Our starting design is a 65-residue minibinder that lays two helices against a heavy-metal-associated domain-containing protein from a Bacteroidota bacterium.

The target: MRAYIIAALFGGTGLWAQLDTIRVKSANIVCQTCRRTIIRGLSTQKGIRHVEVNVAQKTIQVVYRPDKTNPDRIRQAIARLGYDADEVPRDPAAFERLPACCKRPEAHEVGP

The starting binder: SPLRKMILRISIDIINEIIETLQDIVEFLKENGDSREAREIIRELESIIRKLAYIKSILMDELAQ

Backbone model:
């Protein structure tokens, strides 16, 4: 009976699934809280295997399964968390719900 | 240490497989179930997925140092 579970894991689970990587620029990453929010928010997204955030370079590197997601879906997921994602602007409502340190101006902000 | 990083990476890989399996089960139930029992199982699985995703995020932080 439980042998079917083992066989399913070997025969159909995708233990050797192909992985792709995308790097996304996000200008409003300003602190380590932003990094934690992005990593935690993306961890439930289907097909995402690994997330690294570089706060200094304002980049998000995502390792993902291309049979389960794609770069456009990943950018949209980042935007729904309140962060700009390349050409996809952040969701303003999600941005407003971020912690205060995530809503500070960028270091070289240009005034109105 | 190389050993610590290897253990963390393996742990993340295992958690990824579990999360993806649970997500497949949730999708199946949403498409094929409309009973009170099915809805209750979906809620429990989604709770487990959220807890695993949180653990995964901690492990990724530890791996990055």
């Amino acid at each position: 009976m439980r042998a079917y579970i083992i066989a399913a894991l070997f025969g159909g689970t995708g233990l050797w699934a192909q992985l792709d990587t995308i790097r996304v620029k996000s200008a409003n990453i300003v602190c380590q809280t932003c990094r934690r929010t992005i990593i935690r928010g993306l961890s439930t997204q289907k097909g995402i295997r690994h997330v690294e955030v570089n706060v200094a370079q304002k980049t998000i590197q995502v390792v993902y399964r291309p049979d389960k997601t794609n770069p456009d879906r990943i950018r949209q997921a980042i935007a729904r968390l309140g962060y700009d994602a390349d050409e996809v602007p952040r969701d303003p409502a999600a941005f407003e719900r971020l912690p205060a340190c995530c809503k500070r101006p960028e270091a070289h902000e240009v005034g109105p | 240490s190389p050993l610590r990083k290897m253990i963390l990476r393996i742990s993340i890989d295992i958690i990824n497989e579990i999360i993806e399996t649970l997500q497949d089960i949730v999708e199946f139930l949403k498409e094929n179930g409309d009973s009170r029992e099915a809805r209750e199982i979906i809620r429990e699985l989604e709770s487990i997925i959220r807890k695993l995703a949180y653990i995964k995020s901690i492990l990724m932080d530890e791996l990055a140092q």

Every structure and binding outcome here is a computer prediction, with nothing measured.

The binder's first helix meets positive charge with acids: Glu17 pairs with target Arg49, Glu20 with Arg49 and Arg65, Asp24 with Lys46 and Lys68, and Glu27 with Lys46. Its Asn16 and Gln23 hydrogen-bond to the target backbone at Arg49 and Thr44, respectively.

On the second helix, Ala53 rests against target Ser43 and Thr44, Tyr54 and Ser57 against Arg40, and Met60 against Ile39 and His50. Binder Lys56 bonds to the backbone of target Ile48, and Asp61 forms a salt bridge with target Arg35. This design is our first template, the best so far, on which each round's swaps are made.

Is the N16E+E27D+M60L variant a tighter or a looser binder than the template? Far looser, by prediction. It has no reliable placement on the target, so we cannot see what becomes of the contacts with target Arg49, Lys46, Ile39 and His50, or blame any one swap.

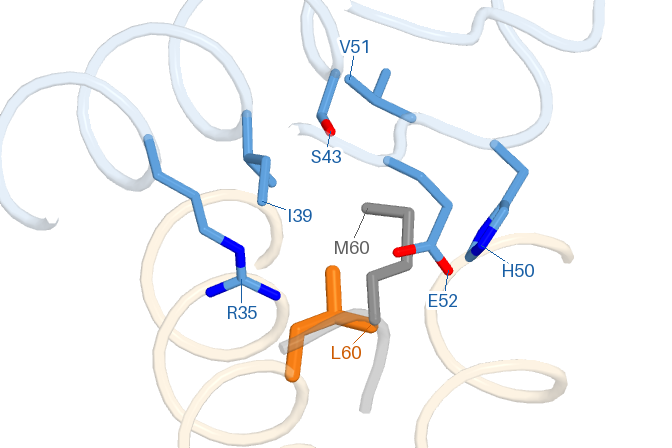
M60L is shown with the old side chain gray, the new one orange, and target residues including Ile39 and His50 blue. Dashes in these pictures mark polar contacts in a single prediction; the text counts only contacts that most of the models share.

After D13E+E17D+A64Y, does the binder attach better than before? Yes, it is predicted to attach better, and this becomes the template. Binder Asp13 had no steady partner, but the longer Glu13 reaches target Arg49 for a salt bridge and His50 for a hydrogen bond. Binder Asp17 keeps the bridge to Arg49.

Where binder Ala64 only grazed target Arg35, Tyr64 hydrogen-bonds to His50 and lies against Val51 and Glu52. Binder Ile12 also settles against His50. Fuller coverage of this target strand plausibly explains the gain, though the swaps share the credit.

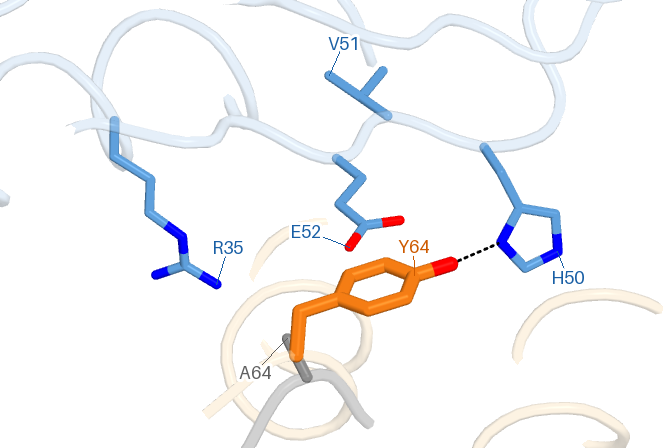
A64Y is shown beside target Arg35, His50, Val51 and Glu52.

Does D24G+L63M+Q65T strengthen binding? No, predicted binding gets weaker. Binder Gly24 gives up a salt bridge to target Lys68, Met63 only brushes target His50, and Thr65 loses a faint touch on target Arg35. Glycine can also destabilize a helix, but we cannot separate these effects.

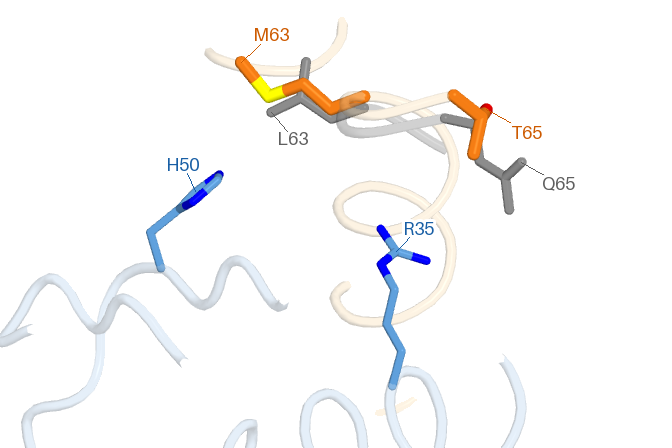
Q65T and L63M appear with target Arg35 and His50.

After A53L+Y64N, does the binder hold the target more or less avidly? Much less avidly, the prediction suggests, with no dependable bound arrangement. Leucine may crowd target Ser43 and Thr44 where alanine fitted, and asparagine lacks the ring that lay against target Val51 and Glu52. Either could be responsible.

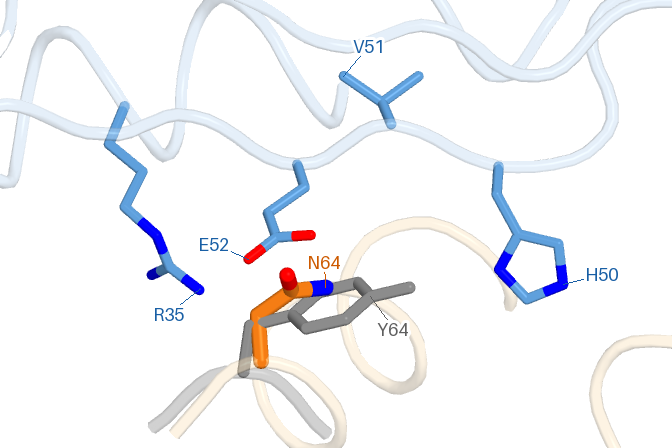
Y64N is laid onto the template's pose near target His50, Val51 and Glu52.

Is E13S+K56E+M60I tighter or looser than the template? It is modelled as far looser, and its position is uncertain. Three working side chains change together: the acid that engaged target Arg49 and His50, the lysine bonded to target Ile48, and the methionine against target Ile39, His50 and Val51. Glutamate cannot replace lysine as a hydrogen-bond donor, but that is only one possible cause.

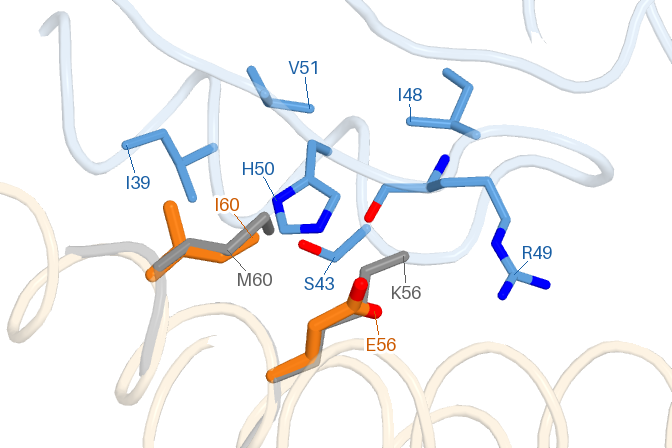
M60I and K56E are overlaid on the template's pose beside target Ile39, Ile48, His50 and Val51.

Would you say the binder attaches better after A53S+Q65W? No, it is expected to attach less well. Binder Ser53 keeps alanine's contact with target Thr44 but loses Ser43, and Trp65 finds no steady partner. Farther away, binder Ile12 loses its packing on target His50, and Glu13 its hydrogen bond there. Perhaps the binder sits a little differently, though either swap could cause that.

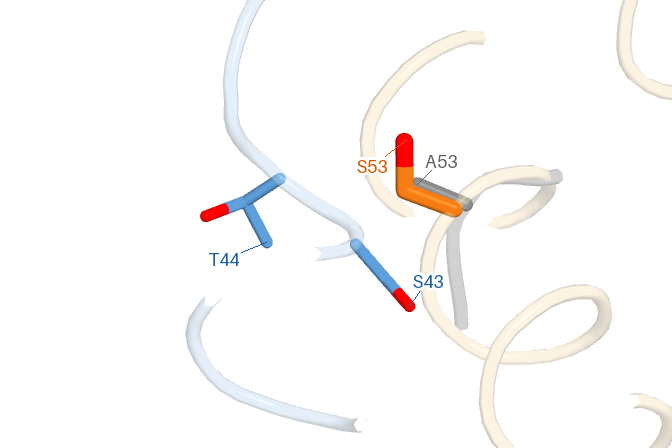
A53S is shown by target Ser43 and Thr44, with the old binder laid onto the new pose.

Does E20G strengthen the binding? No, computed binding gets far weaker. Binder Glu20 lay against target Arg49 and bridged both Arg49 and Arg65, and glycine does neither. Binder Met60 also loses target Val51, and Tyr64 its hydrogen bond to target His50. This single swap suggests that the glutamate steadies the wider interface, although glycine's flexibility may add to the cost.

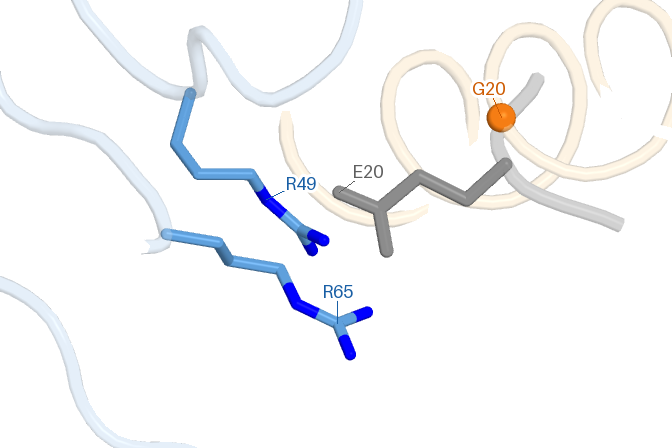
E20G is shown with target Arg49 and Arg65.

After D61Q, is binding more or less avid? Apparently neither: predicted binding looks about the same, and the template stays. Binder Asp61 held target Arg35 through a salt bridge and a backbone hydrogen bond, whereas Gln61 leans on target Arg36 and Ile39. Binder Met60 also slips off target Val51. The new packing seems roughly to repay the losses.

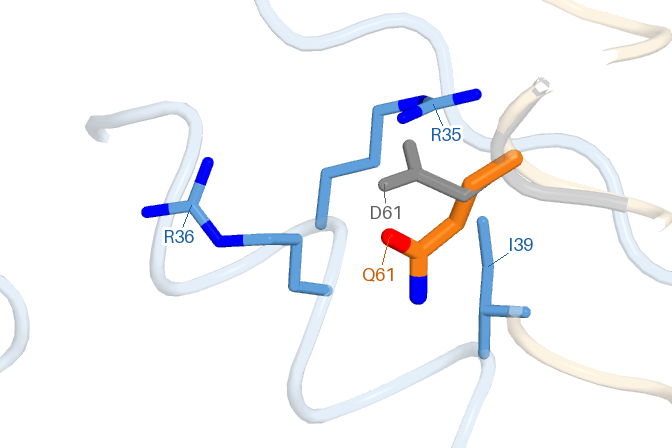
D61Q appears beside target Arg35, Arg36 and Ile39.

Is the A53G variant a tighter or a looser binder? Tighter, by prediction, and it becomes the template. Without alanine's methyl group, binder Gly53 only skims target Ser43 and Thr44, but its neighbours gain. Binder Ile49 now meets Thr44, and binder Lys56 rests on Ser43 and bonds to its backbone. Removing a side chain probably lets the helix settle closer, so judge a swap by its neighbours too.

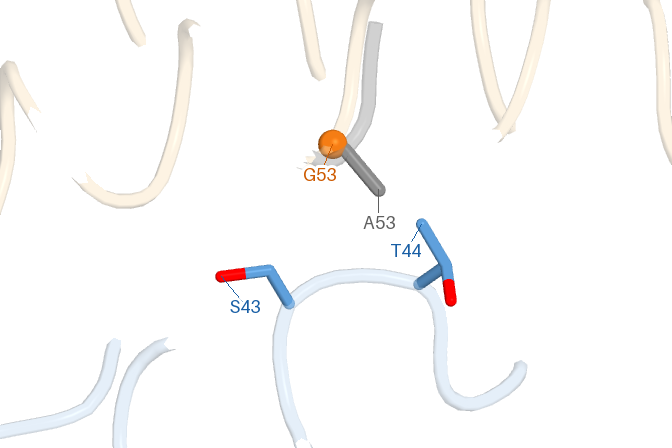
A53G is shown facing target Ser43 and Thr44.

Can you say whether the binder attaches better after Q23L? No, it attaches less well in the prediction. Binder Gln23 hydrogen-bonded to the backbone of target Thr44, while leucine makes only glancing contact with target Thr44 and Lys46. Its side chain has no polar group to offer that backbone, which likely explains the loss.

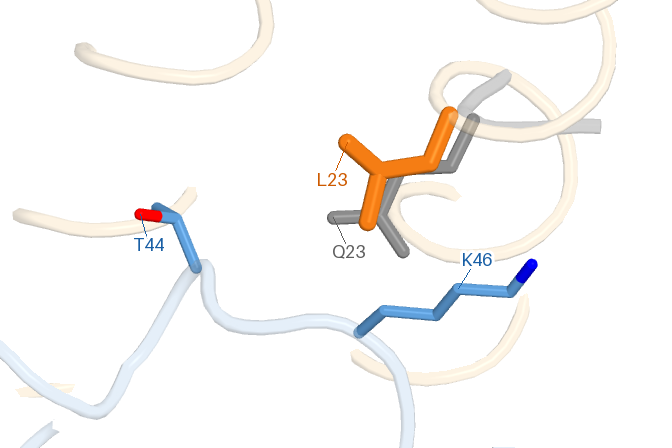
Q23L is shown near target Thr44 and Lys46.

Does G53Y+M60E+Y64A strengthen binding? No, modelled binding gets much weaker, and no convincing complex emerges. The swaps put a large ring beside target Ser43 and Thr44, bring charge to target Ile39 and Val51, and remove the tyrosine that bonded to target His50. Each is a plausible cost, but none is tested alone.

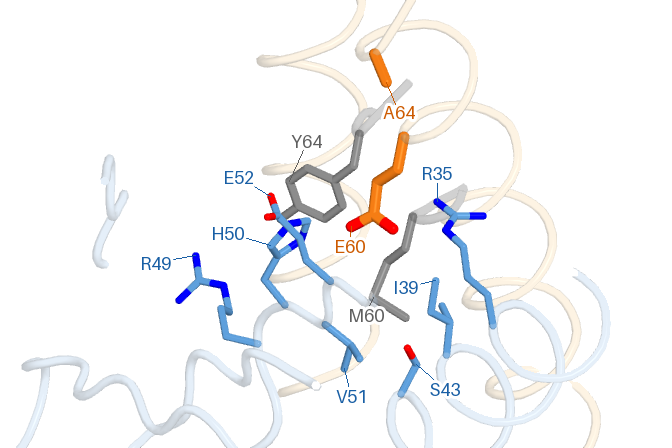
M60E and Y64A appear with target residues including Ile39, His50, Val51 and Glu52.

After E27Y+M60E, does the binder bind more or less avidly? Far less avidly, it is predicted, again without a trustworthy pose. Tyrosine cannot keep the salt bridge to target Lys46, and glutamate probably suits the partly nonpolar patch around target Ile39 poorly. Both swaps are suspects, but even a positively charged target need not welcome acids everywhere.

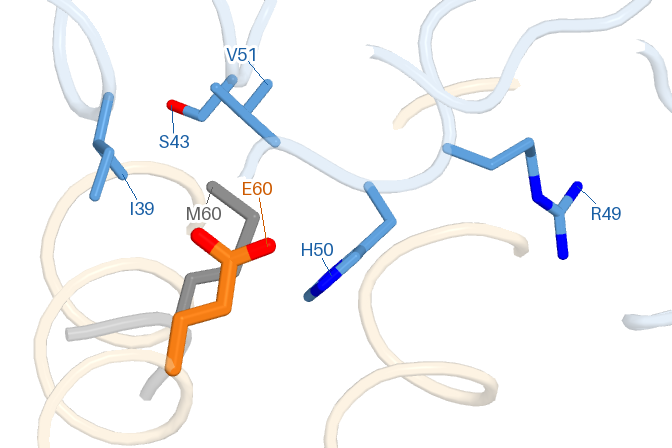
M60E is shown with target residues including Ile39, His50 and Val51.

Is D24S tighter or looser than the template? Neither: predicted affinity about matches, and the swap is not kept. Binder Ser24 loses the salt bridge to target Lys68 and makes no lasting contact in its place. That bridge appears dispensable, so its loss alone probably does not explain the earlier round containing D24G.

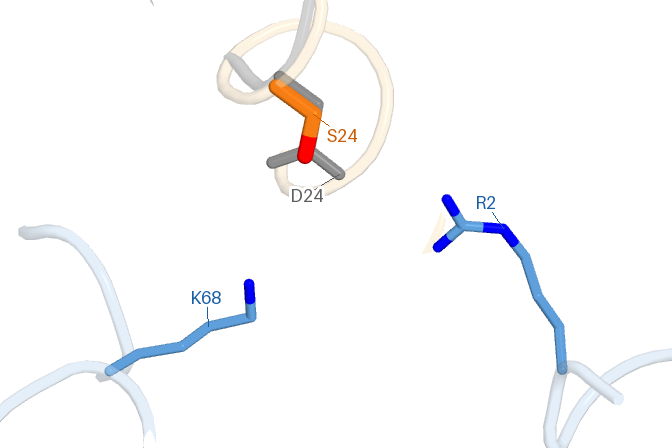
D24S is shown with target Arg2 and Lys68.

Does the binder attach better after I12K+E13V+L63H? No, it is computed to attach far less well. Binder Lys12 scarcely reaches target His50, where isoleucine packed, Val13 loses the bonds to target Arg49 and His50, and His63 just grazes target Arg35. The binder shifts, and its Tyr64 loses both the hydrogen bond to His50 and the contact with target Val51. Together, the swaps seem to loosen the hold on that strand.

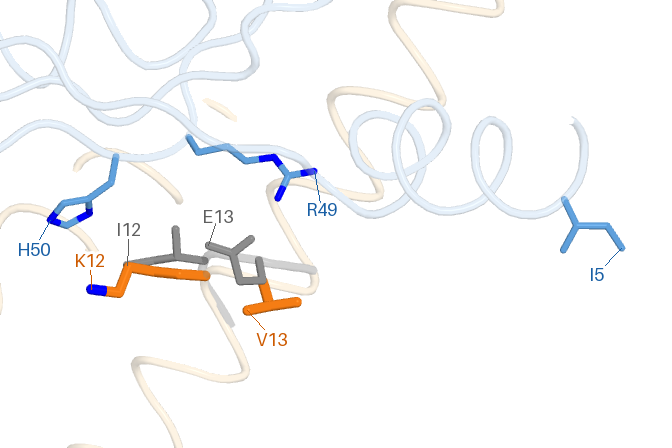
E13V and I12K appear with target Ile5, Arg49 and His50.

Does M60L+D61Q strengthen the binding? Yes, it strengthens predicted binding, and both swaps enter the template. Binder Leu60 keeps methionine's contacts with target Ile39 and His50, though not Val51. Binder Gln61 trades the salt bridge with target Arg35 for packing against Arg36 and Ile39, this time keeping the backbone hydrogen bond to Arg35.

The pair may fit around Ile39 better together. D61Q alone made little difference, but on an earlier template, so we cannot simply credit leucine. We do learn that M60L, also present in the first round, can be accommodated.

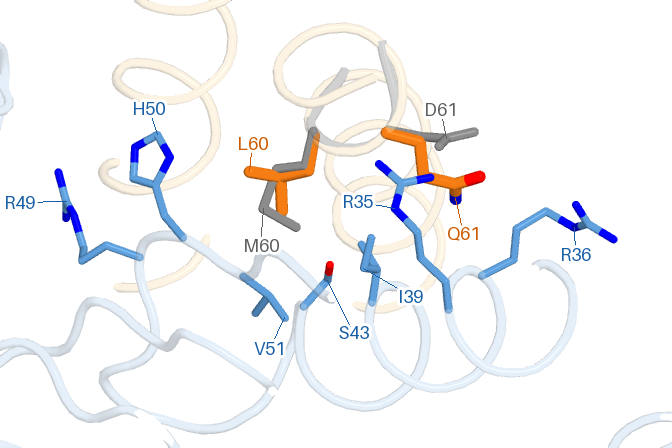
M60L and D61Q are shown with target residues including Arg35, Arg36, Ile39 and His50.

After E20Q, does the binder hold on more or less avidly? Much less avidly, the prediction says. Binder Gln20 still rests against target Lys68, but loses the packing on Arg49 and the salt bridges to Arg49 and Arg65. Glutamine is close to glutamate in size and comfortable in a helix, so missing charge is the likeliest explanation both here and for E20G.

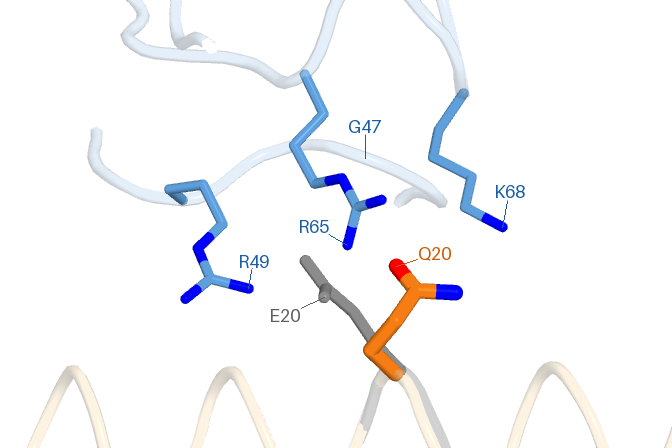
E20Q is shown among target Gly47, Arg49, Arg65 and Lys68.

Is I49E+G53K+Y64I a tighter or a looser binder? Far looser, as modelled, with no settled placement to inspect. Charge replaces the isoleucine that met target Thr44, a long lysine enters the close approach to target Ser43, and tyrosine's hydrogen bond to target His50 becomes impossible. Any of these could contribute.

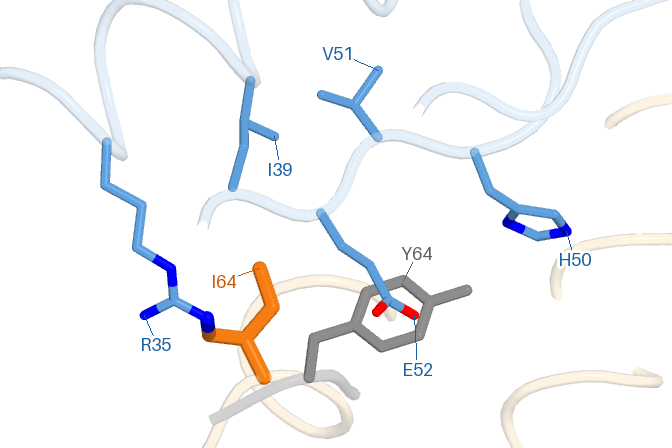
Y64I appears with target residues including His50, Val51 and Glu52.

The best design overall carries D13E+E17D+A53G+M60L+D61Q+A64Y. It is predicted to bind far better than the start, with a confidently modelled interface.

Its sequence: SPLRKMILRISIEIINDIIETLQDIVEFLKENGDSREAREIIRELESIIRKLGYIKSILLQELYQ

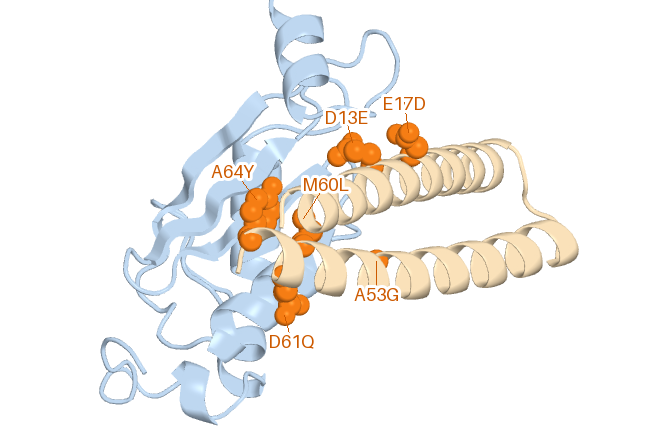
The final complex shows the target in pale blue and the binder in pale orange, with side chains that differ from the start as orange spheres.

So what does this target want from a binder? On the first helix, the predictions favor acids around target Arg49 and Arg65, above all binder Glu20, accompanied by Glu13 and an acid at position 17. They also favor a hydrogen-bonding side chain at binder position 23, while position 24 tolerates serine. Around target His50, the preferred designs combine the binder's nonpolar Ile12, far-reaching Glu13 and aromatic Tyr64.

On the second helix, the predictions favor glycine at position 53, with binder Ile49 and Lys56 meeting the target on either side, and Leu60 paired with Gln61 over target Ile39. The clearest things to avoid are removing the charge at binder position 20 and replacing Gln23 with leucine. Bulk at position 53, charge at 60 and loss of Tyr64 also look unfavorable, though that evidence comes only from combined swaps.